# A minibinder against a PPOX class F420-dependent oxidoreductase

The starting design is a 66-residue minibinder that lays two helices and a trailing loop against a PPOX class F420-dependent oxidoreductase from Mycobacteriales. All structures and effects described here are computational predictions and may differ from real binding.

Target sequence: MTVIPESHTDLLTRPLFGHLATIRPDGTAQSNPVWYIWDGEVVQFTFSTKQQKHRNVLTNPHVALSIQDPEDPYRYLEVRGIVETVDPDPNGGEFFMKLNTHYNGPFTESLYPTEGGIYTMRPTSTSKQGQ

Starting binder sequence: QEDVDFSSPEELERYAQRLIKKLADKAKANSPDGEVTEETLRQIEKAVYEFIMVHYDDVPADADAQ

Predicted structure:
């Protein structure tokens, strides 16, 4: 049995914005919108390795992802977990392009980032509201 | 591509406009009549602003201010 409640797995499979909470080196909180993709076991993110959230994850791998249902503001899922790996995005942007397709569908006009990282989170606990 | 340095909201907007122009020029080159439709431009703008929103988390006042 996974920690992800069956009633809310759609909030991890749909291309929604999540808010990722990370801890700054001084112990204060930071929260930013992210794209994510869930493979049934881990949740992966991609963003620039030059950003504060990158440094936050390297110094404290405990994170939380909050996802509100855009069609029902009283329905949400929070996934708490540990970022187990941080890898460079191959060829500058291969993983980013995968997420871009998930969020925006097939595309002919796109950006290729050159500084992306791949952040792999293992869910450890969750909270939810709604059906 | 080059590192992004957002020293102000104005720099962020200039970066967004550069990216939009780059993608629009590419779309024009691939268009049979050399034009970009309004729908294609809207999609480009959406993609650029989404990229900036999710890929970055800082808008520093100045790179030297750190």
């Amino acid at each position: 049995m996974t920690v992800i409640p069956e009633s809310h797995t759609d909030l991890l499979t749909r291309p929604l914005f999540g808010h990722l909470a990370t801890i700054r080196p001084d112990g204060t909180a930071q929260s930013n919108p992210v794209w994510y993709i869930w493979d049934g076991e881990v949740v992966q993110f991609t963003f620039s390795t030059k950003q504060q959230k990158h440094r936050n994850v390297l110094t404290n791998p405990h994170v939380a992802l909050s996802i509100q249902d855009p069609e029902d503001p009283y329905r949400y899922l929070e996934v708490r977990g540990i970022v187990e790996t941080v890898d460079p995005d191959p060829n500058g942007g291969e993983f980013f392009m995968k997420l871009n397709t998930h969020y925006n569908g097939p595309f002919t006009e796109s950006l290729y980032p050159t500084e992306g990282g791949i952040y792999t989170m293992r869910p450890t606990s969750t909270s939810k509201q709604g059906q | 591509q080059e590192d992004v340095d957002f020293s102000s909201p104005e720099e962020l907007e200039r970066y967004a406009q550069r990216l939009i122009k780059k993608l629009a020029d590419k779309a024009k080159a691939n268009s049979p009549d050399g034009e970009v439709t309004e729908e294609t431009l809207r999609q480009i703008e959406k993609a650029v602003y989404e990229f900036i929103m999710v890929h970055y988390d800082d808008v520093p006042a100045d790179a030297d201010a750190q």

Helix 1 rests against the target loop from Glu109 to Leu111. Helix 2 crosses a largely nonpolar surface formed by the target's Phe17, Trp35, Phe96 and Pro113, and the trailing loop meets a polar patch around the target's Gln51, Lys53 and Arg55. Each variant is compared with the current lead, initially the starting design. Swapped residues always belong to the binder, and the partners they touch belong to the target.

## The trailing loop and its neighbors

The first variant changes Gln1 to Met, Asp57 to Leu and Asp58 to Ala. Gln1 touches Thr114, Asp57 hydrogen-bonds to Gln30 and the backbone from Gln51 to Lys53, and the two aspartates form salt bridges with Lys53 and Arg55, respectively. The predicted effect is strongly negative, and the binder cannot be placed reliably. Nonpolar side chains probably leave this basic patch without suitable partners.

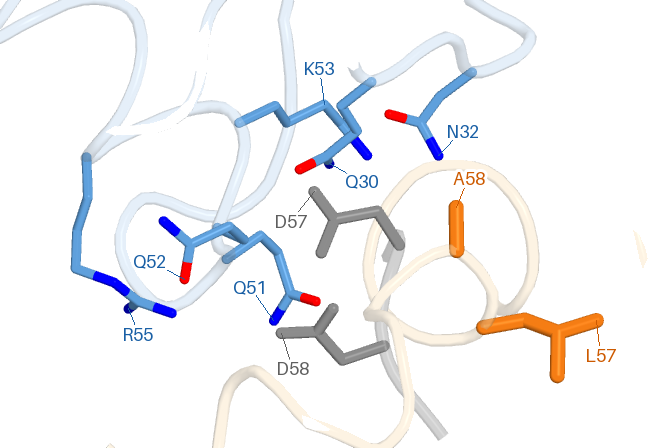
Asp57 to Leu and Asp58 to Ala, overlaid on the earlier pose near target Gln51, Lys53 and Arg55, with old side chains gray, new ones orange and target residues blue. Here and below, any dashes link polar atoms that lie close in one sampled model; the text counts only contacts that most of the models share.

The next swaps are Gln1 to Asn, Tyr56 to Leu and Asp57 to Asn. Tyr56 lies against Ser48 and Gln51, beside the Asp57 network. This variant is computed to be highly unfavorable, with its position on the target uncertain. Asparagine keeps aspartate's shape without its charge, so the lost charge may matter, as may the lost ring.

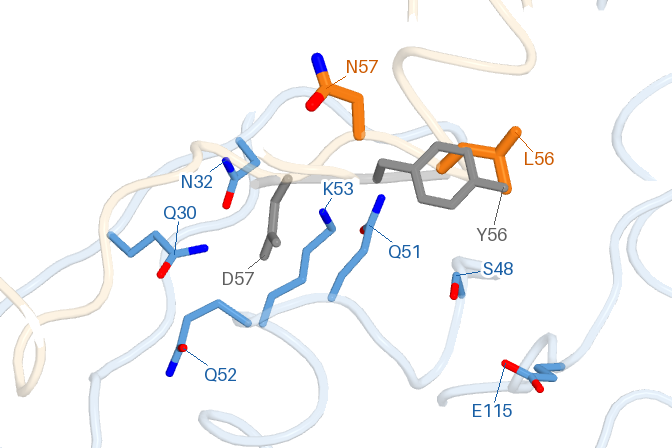
Asp57 to Asn and Tyr56 to Leu near target Gln30, Ser48, Gln51 and Lys53.

Another variant takes Glu50 to Gly, Phe51 to Ser and Asp58 to Ser. Glu50 touches Phe17 and Trp35 and hydrogen-bonds to Asn104, Phe51 sits among Phe96, Leu111 and Pro113, and Asp58 pairs with Arg55. The predicted effect is negative, and no dependable pose emerges. Smaller side chains likely strip away nonpolar contact, and glycine may also loosen the helix.

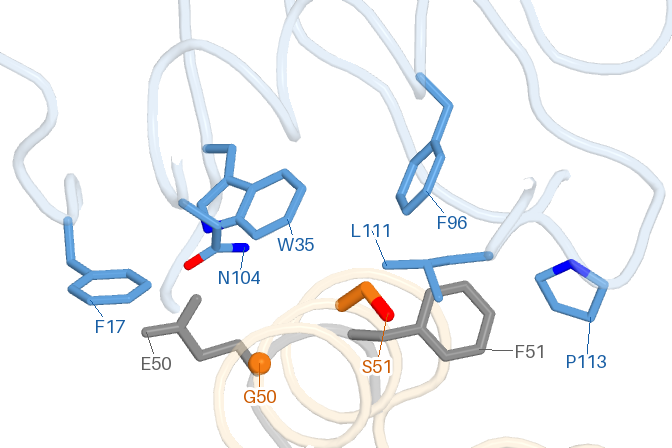
Phe51 to Ser and Glu50 to Gly near target Phe17, Trp35, Phe96 and Leu111.

Ile44 to Phe is paired with Tyr56 to His, at positions touching Glu109 and Ser48/Gln51, respectively. The pair is computed to be very unfavorable. With the arrangement unresolved, no contacts show which swap is responsible.

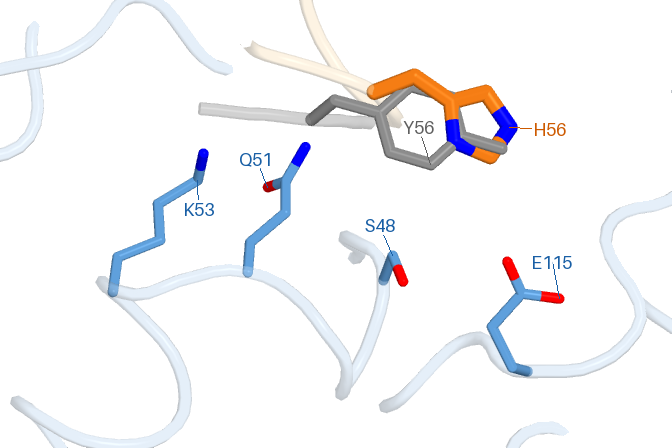
Tyr56 to His near target Ser48, Gln51 and Lys53.

## The faces of the helices

The following variant changes Leu19 to Gln, Lys26 to Ala and Asp58 to Glu. Leu19 meets Leu111, Lys26 grazes Glu109, and Asp58 has its Arg55 salt bridge. The predicted effect is neutral, and the current lead stays. Gln19 and Ala26 make only faint contact, while Glu58 keeps a backbone hydrogen bond to Gln51 but loses the bridge, which therefore seems dispensable.

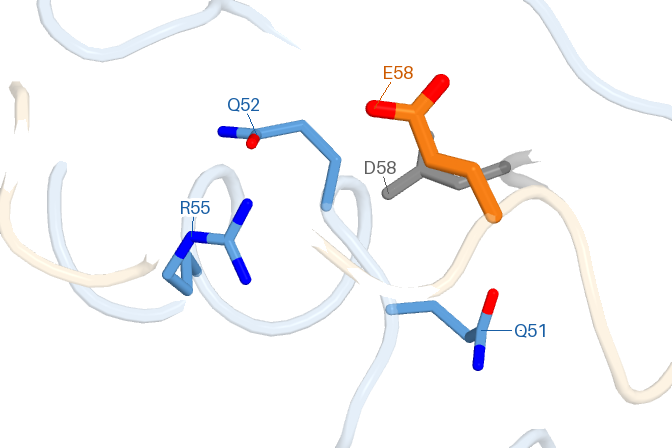
Asp58 to Glu near target Gln51, Gln52 and Arg55.

Next come Leu19 to Tyr, Ala47 to Val and Glu50 to Asp. Leu19 touches Leu111, Ala47 has no consistent partner, and Glu50 spans Phe17, Trp35 and Asn104. The combination is computed to be favorable and becomes the current lead. Tyr19 and Asp50 preserve the old contacts, Val47 reaches Asn104, Phe107 and Leu111, and the binder's Leu23 gains contact with Phe107. Valine plausibly fills space that alanine left empty, although its contribution is not isolated.

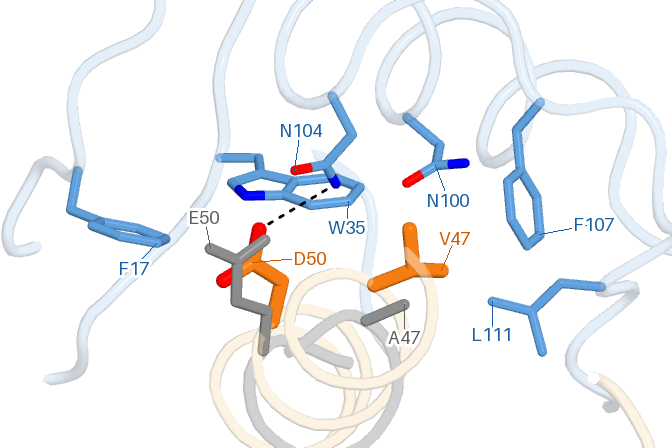
Glu50 to Asp and Ala47 to Val near target Trp35, Asn104, Phe107 and Leu111.

From this design, a variant changes Asn30 to His, Gln43 to Phe and Met53 to Tyr. Asn30 skims Glu109, Gln43 touches Phe107 and hydrogen-bonds to the Pro106 backbone, and Met53 covers Phe17 and Pro33. A large negative effect is predicted, with no trustworthy placement. Phenylalanine cannot supply glutamine's side-chain hydrogen bond, and the rigid rings may crowd the interface.

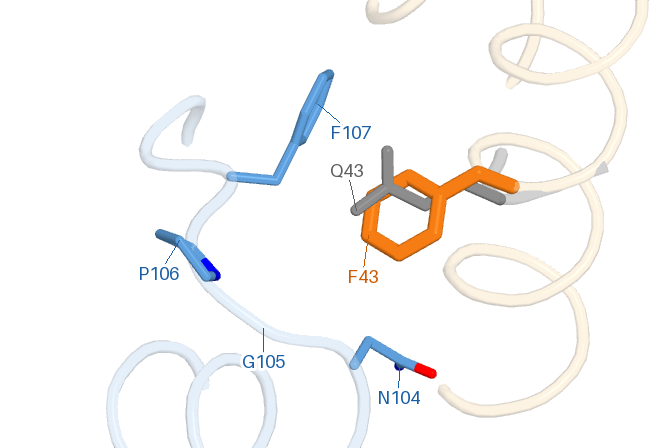
Gln43 to Phe near target Asn104, Pro106 and Phe107.

## The end of helix 2

Asp3 to Glu, Phe51 to Trp and Tyr56 to Arg are made together. Asp3 forms a salt bridge with Lys50, Phe51 occupies its nonpolar site, and Tyr56 leans on Gln51. The result is computed to be strongly unfavorable, and the pose is uncertain. Tryptophan may be too large, while arginine brings positive charge to an already basic patch.

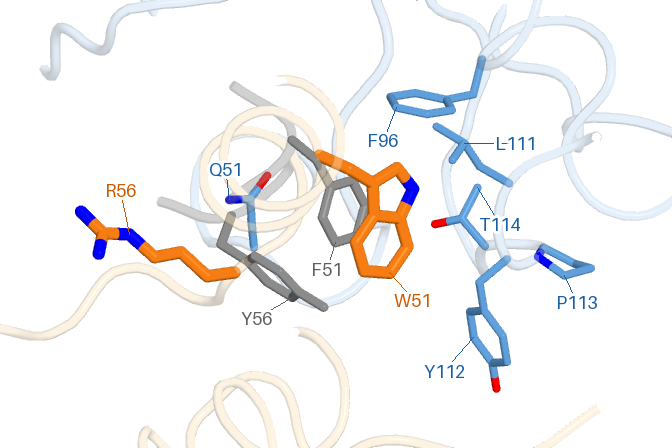
Phe51 to Trp and Tyr56 to Arg near target Gln51, Phe96, Leu111 and Pro113.

Lys46 to Arg accompanies Tyr56 to Lys. Lys46 hydrogen-bonds to Asn104, while Tyr56 touches Gln51 and bonds through its backbone to Lys53. Here the predicted effect is sharply negative. Arg46 retains its bond, but Lys56 makes only a backbone hydrogen bond to Gln51. The binder shifts, separating its Phe51 from target Pro113 and its Val54 from target Phe17 and Val34, which suggests that the tyrosine helps seat the helix.

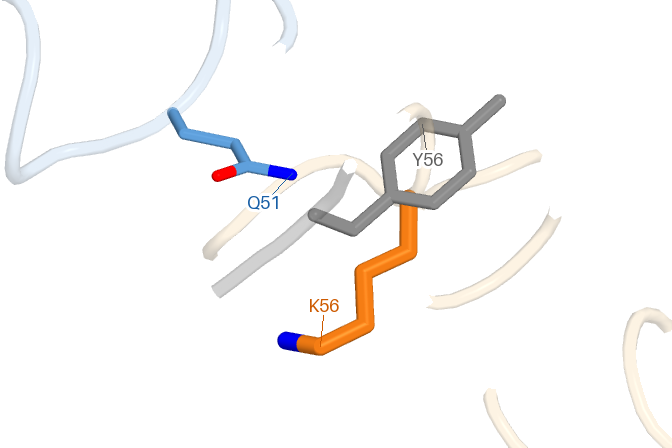
Tyr56 to Lys beside target Gln51.

A further variant changes Thr37 to Ser, His55 to Asn and Tyr56 to Ser. Thr37 has no regular partner, His55 nestles among Phe47, Ser48 and Pro113 with hydrogen bonds to the Ser48 backbone, and Tyr56 rests on Gln51. These swaps are computed to be unfavorable. Ser37 remains uninvolved, Asn55 keeps Pro113 but loses Phe47 and Ser48, and Ser56 hardly reaches the target. Both smaller replacements for the rings probably underfill their sites.

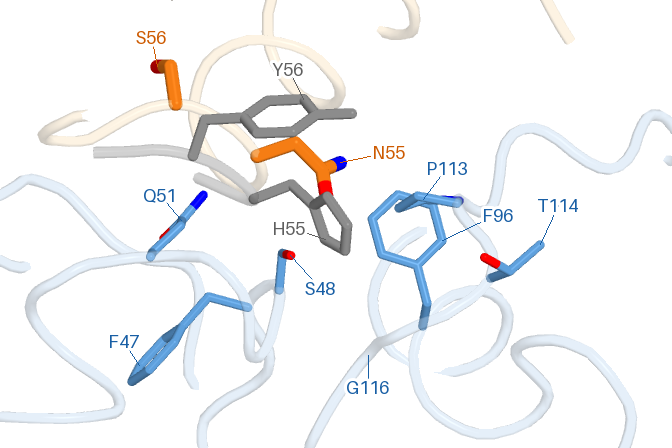
His55 to Asn and Tyr56 to Ser near target Phe47, Ser48, Gln51 and Pro113.

## The target loop around Glu109

Lys26 to Glu is combined with Thr40 to Lys. In the current lead, Lys26 lies against Glu109 and Thr40 makes no lasting contact. The predicted effect is strongly positive, and both swaps are carried forward. Glu26 hydrogen-bonds to the side chain and backbone of Ser110, Lys40 forms a salt bridge with Glu109, and the binder's Tyr19 gains a hydrogen bond to the target's Tyr112 backbone. The pair appears to hold this loop from both helices, with Lys40 perhaps offsetting the like charges of binder Glu26 and target Glu109.

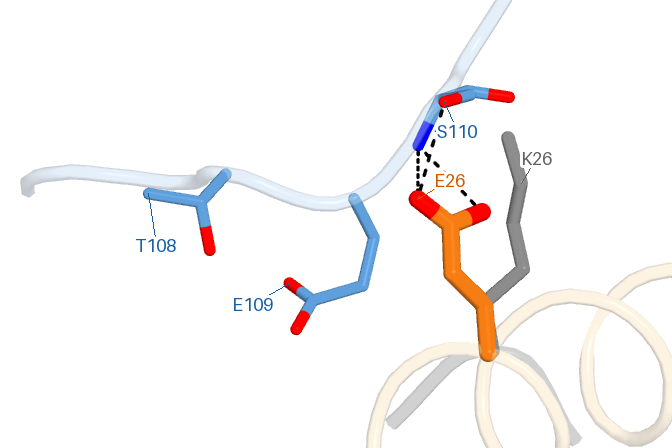
Lys26 to Glu near target Thr108, Glu109 and Ser110.

The next variant takes Glu26 to Tyr and Asp50 to Ala, at residues that hydrogen-bond to Ser110 and Asn104, respectively. It is computed to be highly unfavorable, and its docking cannot be established. Losing both carboxylates likely removes polar anchors at separate sites.

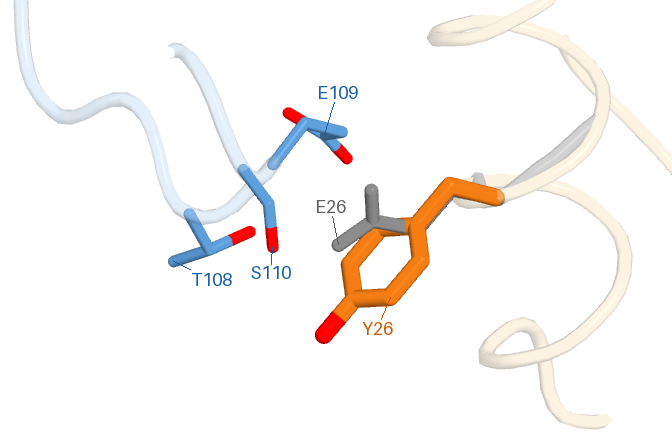
Glu26 to Tyr, overlaid on the earlier pose near target Thr108, Glu109 and Ser110.

## Helix 2 and its flanking contacts

Asp50 to Tyr, His55 to Phe and Val59 to Asp form another variant. Asp50 contacts Phe17, Trp35 and Asn104, His55 hydrogen-bonds to the Ser48 and Thr114 backbones, and Val59 touches Gln30 and Gln52. The predicted effect is negative and large. Tyr50 and Phe55 spread over more target surface, including Phe96, but the hydrogen bonds to Asn104, Ser48 and Thr114 disappear, and Asp59 loses Gln30. Added bulk seems a poor substitute for these polar contacts.

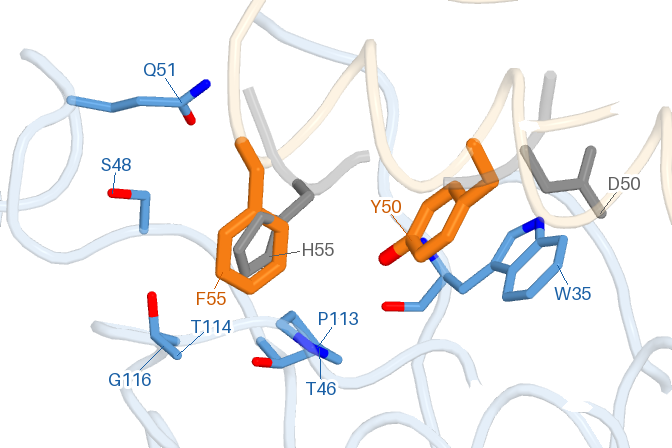
His55 to Phe and Asp50 to Tyr near target Trp35, Ser48, Pro113 and Thr114.

Lys46 to Tyr, Asp50 to Ser and Asp57 to Asn follow. Lys46 and Asp50 both hydrogen-bond to Asn104, and Asp57 pairs with Lys53. The set is computed to be very unfavorable. Tyr46 only brushes Asn104, while Ser50 keeps that bond but loses Phe17. Asn57 trades the salt bridge and its surrounding network for hydrogen bonds to Lys53 and the Pro33 backbone, probably a weaker anchor.

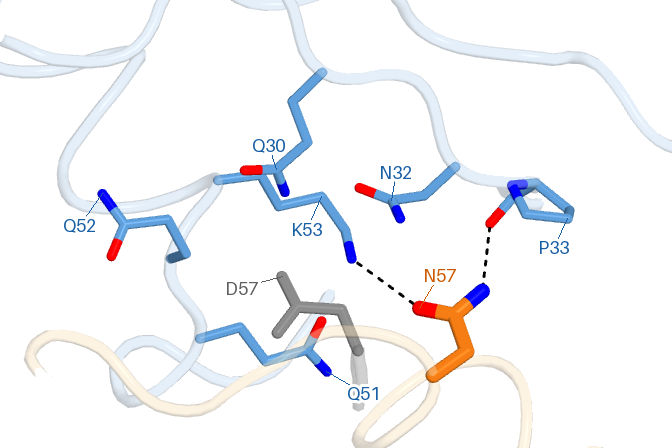
Asp57 to Asn near target Gln30, Pro33, Gln51 and Lys53.

Another combination is Asp50 to Ile, Phe51 to Ile and His55 to Leu, at residues touching Phe17/Trp35/Asn104, Phe96/Leu111/Pro113 and Phe47/Ser48/Pro113, respectively. A strongly negative effect is predicted. Ile50 retains only Trp35, Ile51 loses Pro113, and Leu55 makes just a backbone hydrogen bond to Gln51. Hydrophobicity alone apparently cannot replace flat rings and well-placed polar groups.

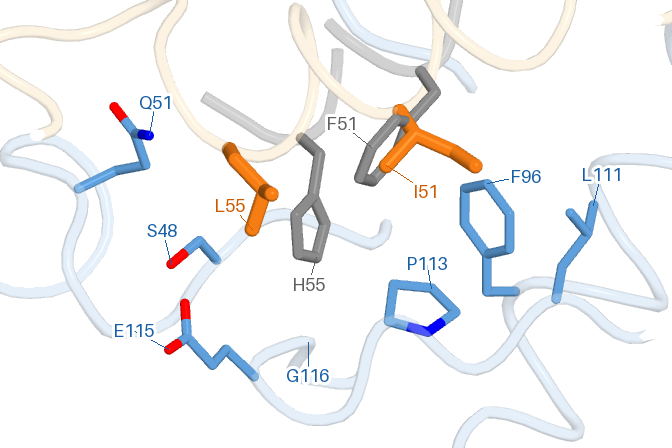
His55 to Leu and Phe51 to Ile near target Ser48, Phe96, Leu111 and Pro113.

Glu26 to Asp is made with Ala27 to Gly and Gln43 to Lys. Glu26 bonds to Ser110, Ala27 touches Glu109, and Gln43 bonds to the Asn104 and Pro106 backbones. The variant is computed to be markedly unfavorable. The pose moves, Asp26 loses regular contact, Gly27 scarcely meets Glu109, and Lys43 keeps Asn104 and Phe107 but gives up Pro106. Aspartate may have the charge without the necessary reach.

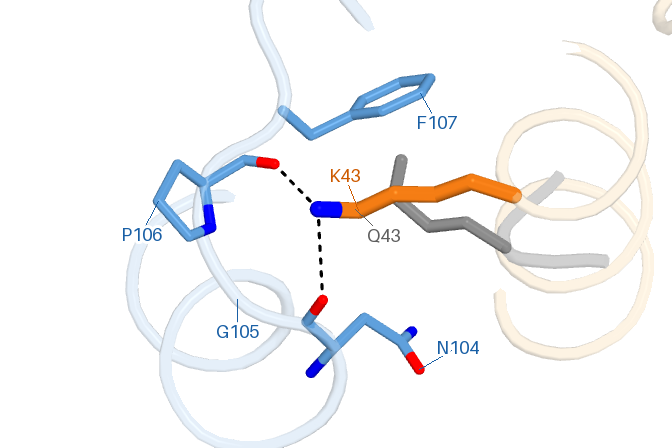
Gln43 to Lys near target Asn104, Pro106 and Phe107.

Phe51 to Arg is paired with Asp57 to Asn, altering the contacts with Phe96, Leu111 and Pro113 and the salt bridge to Lys53. The predicted effect is heavily negative. Arg51 hydrogen-bonds to the Tyr112 backbone but loses Pro113, and Asn57 turns toward Asn32 and Pro33 while still hydrogen-bonding to Lys53. Placing a charge in a nonpolar site and removing one from a basic patch are both plausible costs.

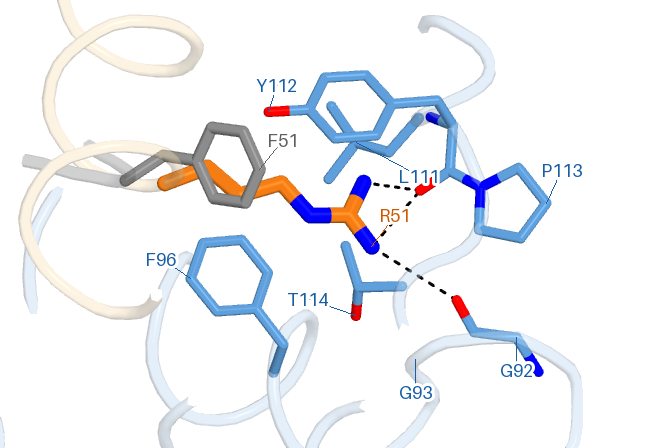
Phe51 to Arg near target Phe96, Leu111, Tyr112 and Pro113.

## What the target asks of a binder

The best design carries Leu19 to Tyr, Lys26 to Glu, Thr40 to Lys, Ala47 to Val and Glu50 to Asp. It is computed to be far more favorable than the start, with a confidently predicted interface.

Final binder sequence: QEDVDFSSPEELERYAQRYIKKLADEAKANSPDGEVTEEKLRQIEKVVYDFIMVHYDDVPADADAQ

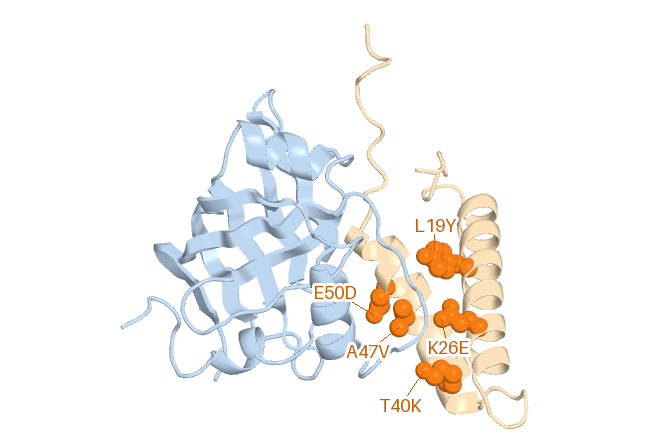
The final complex, with the target pale blue, the binder pale orange and side chains that differ from the start shown as orange spheres.

Because swaps come in groups, preferences at single positions remain inferences. The predictions favor a nonpolar center made of the binder's Val47, Phe51, Met53 and Val54, with tyrosines at 19 and 56 against target Leu111 and Gln51.

Around that center they favor precisely placed polar groups. Binder position 26 suits an acid long enough to reach target Ser110, and position 40 a lysine facing target Glu109. The binder's Gln43, Lys46 and Asp50 supply hydrogen bonds around target Asn104, its His55 offers both a ring and hydrogen bonding at target Ser48, and its Asp57 supplies negative charge for target Lys53. Position 58 appears more tolerant.

The predictions argue against neutralizing position 57, putting positive charge or a smaller side chain at 56, resizing or charging Phe51, and exchanging the polar groups at 50 and 55 for hydrophobic bulk.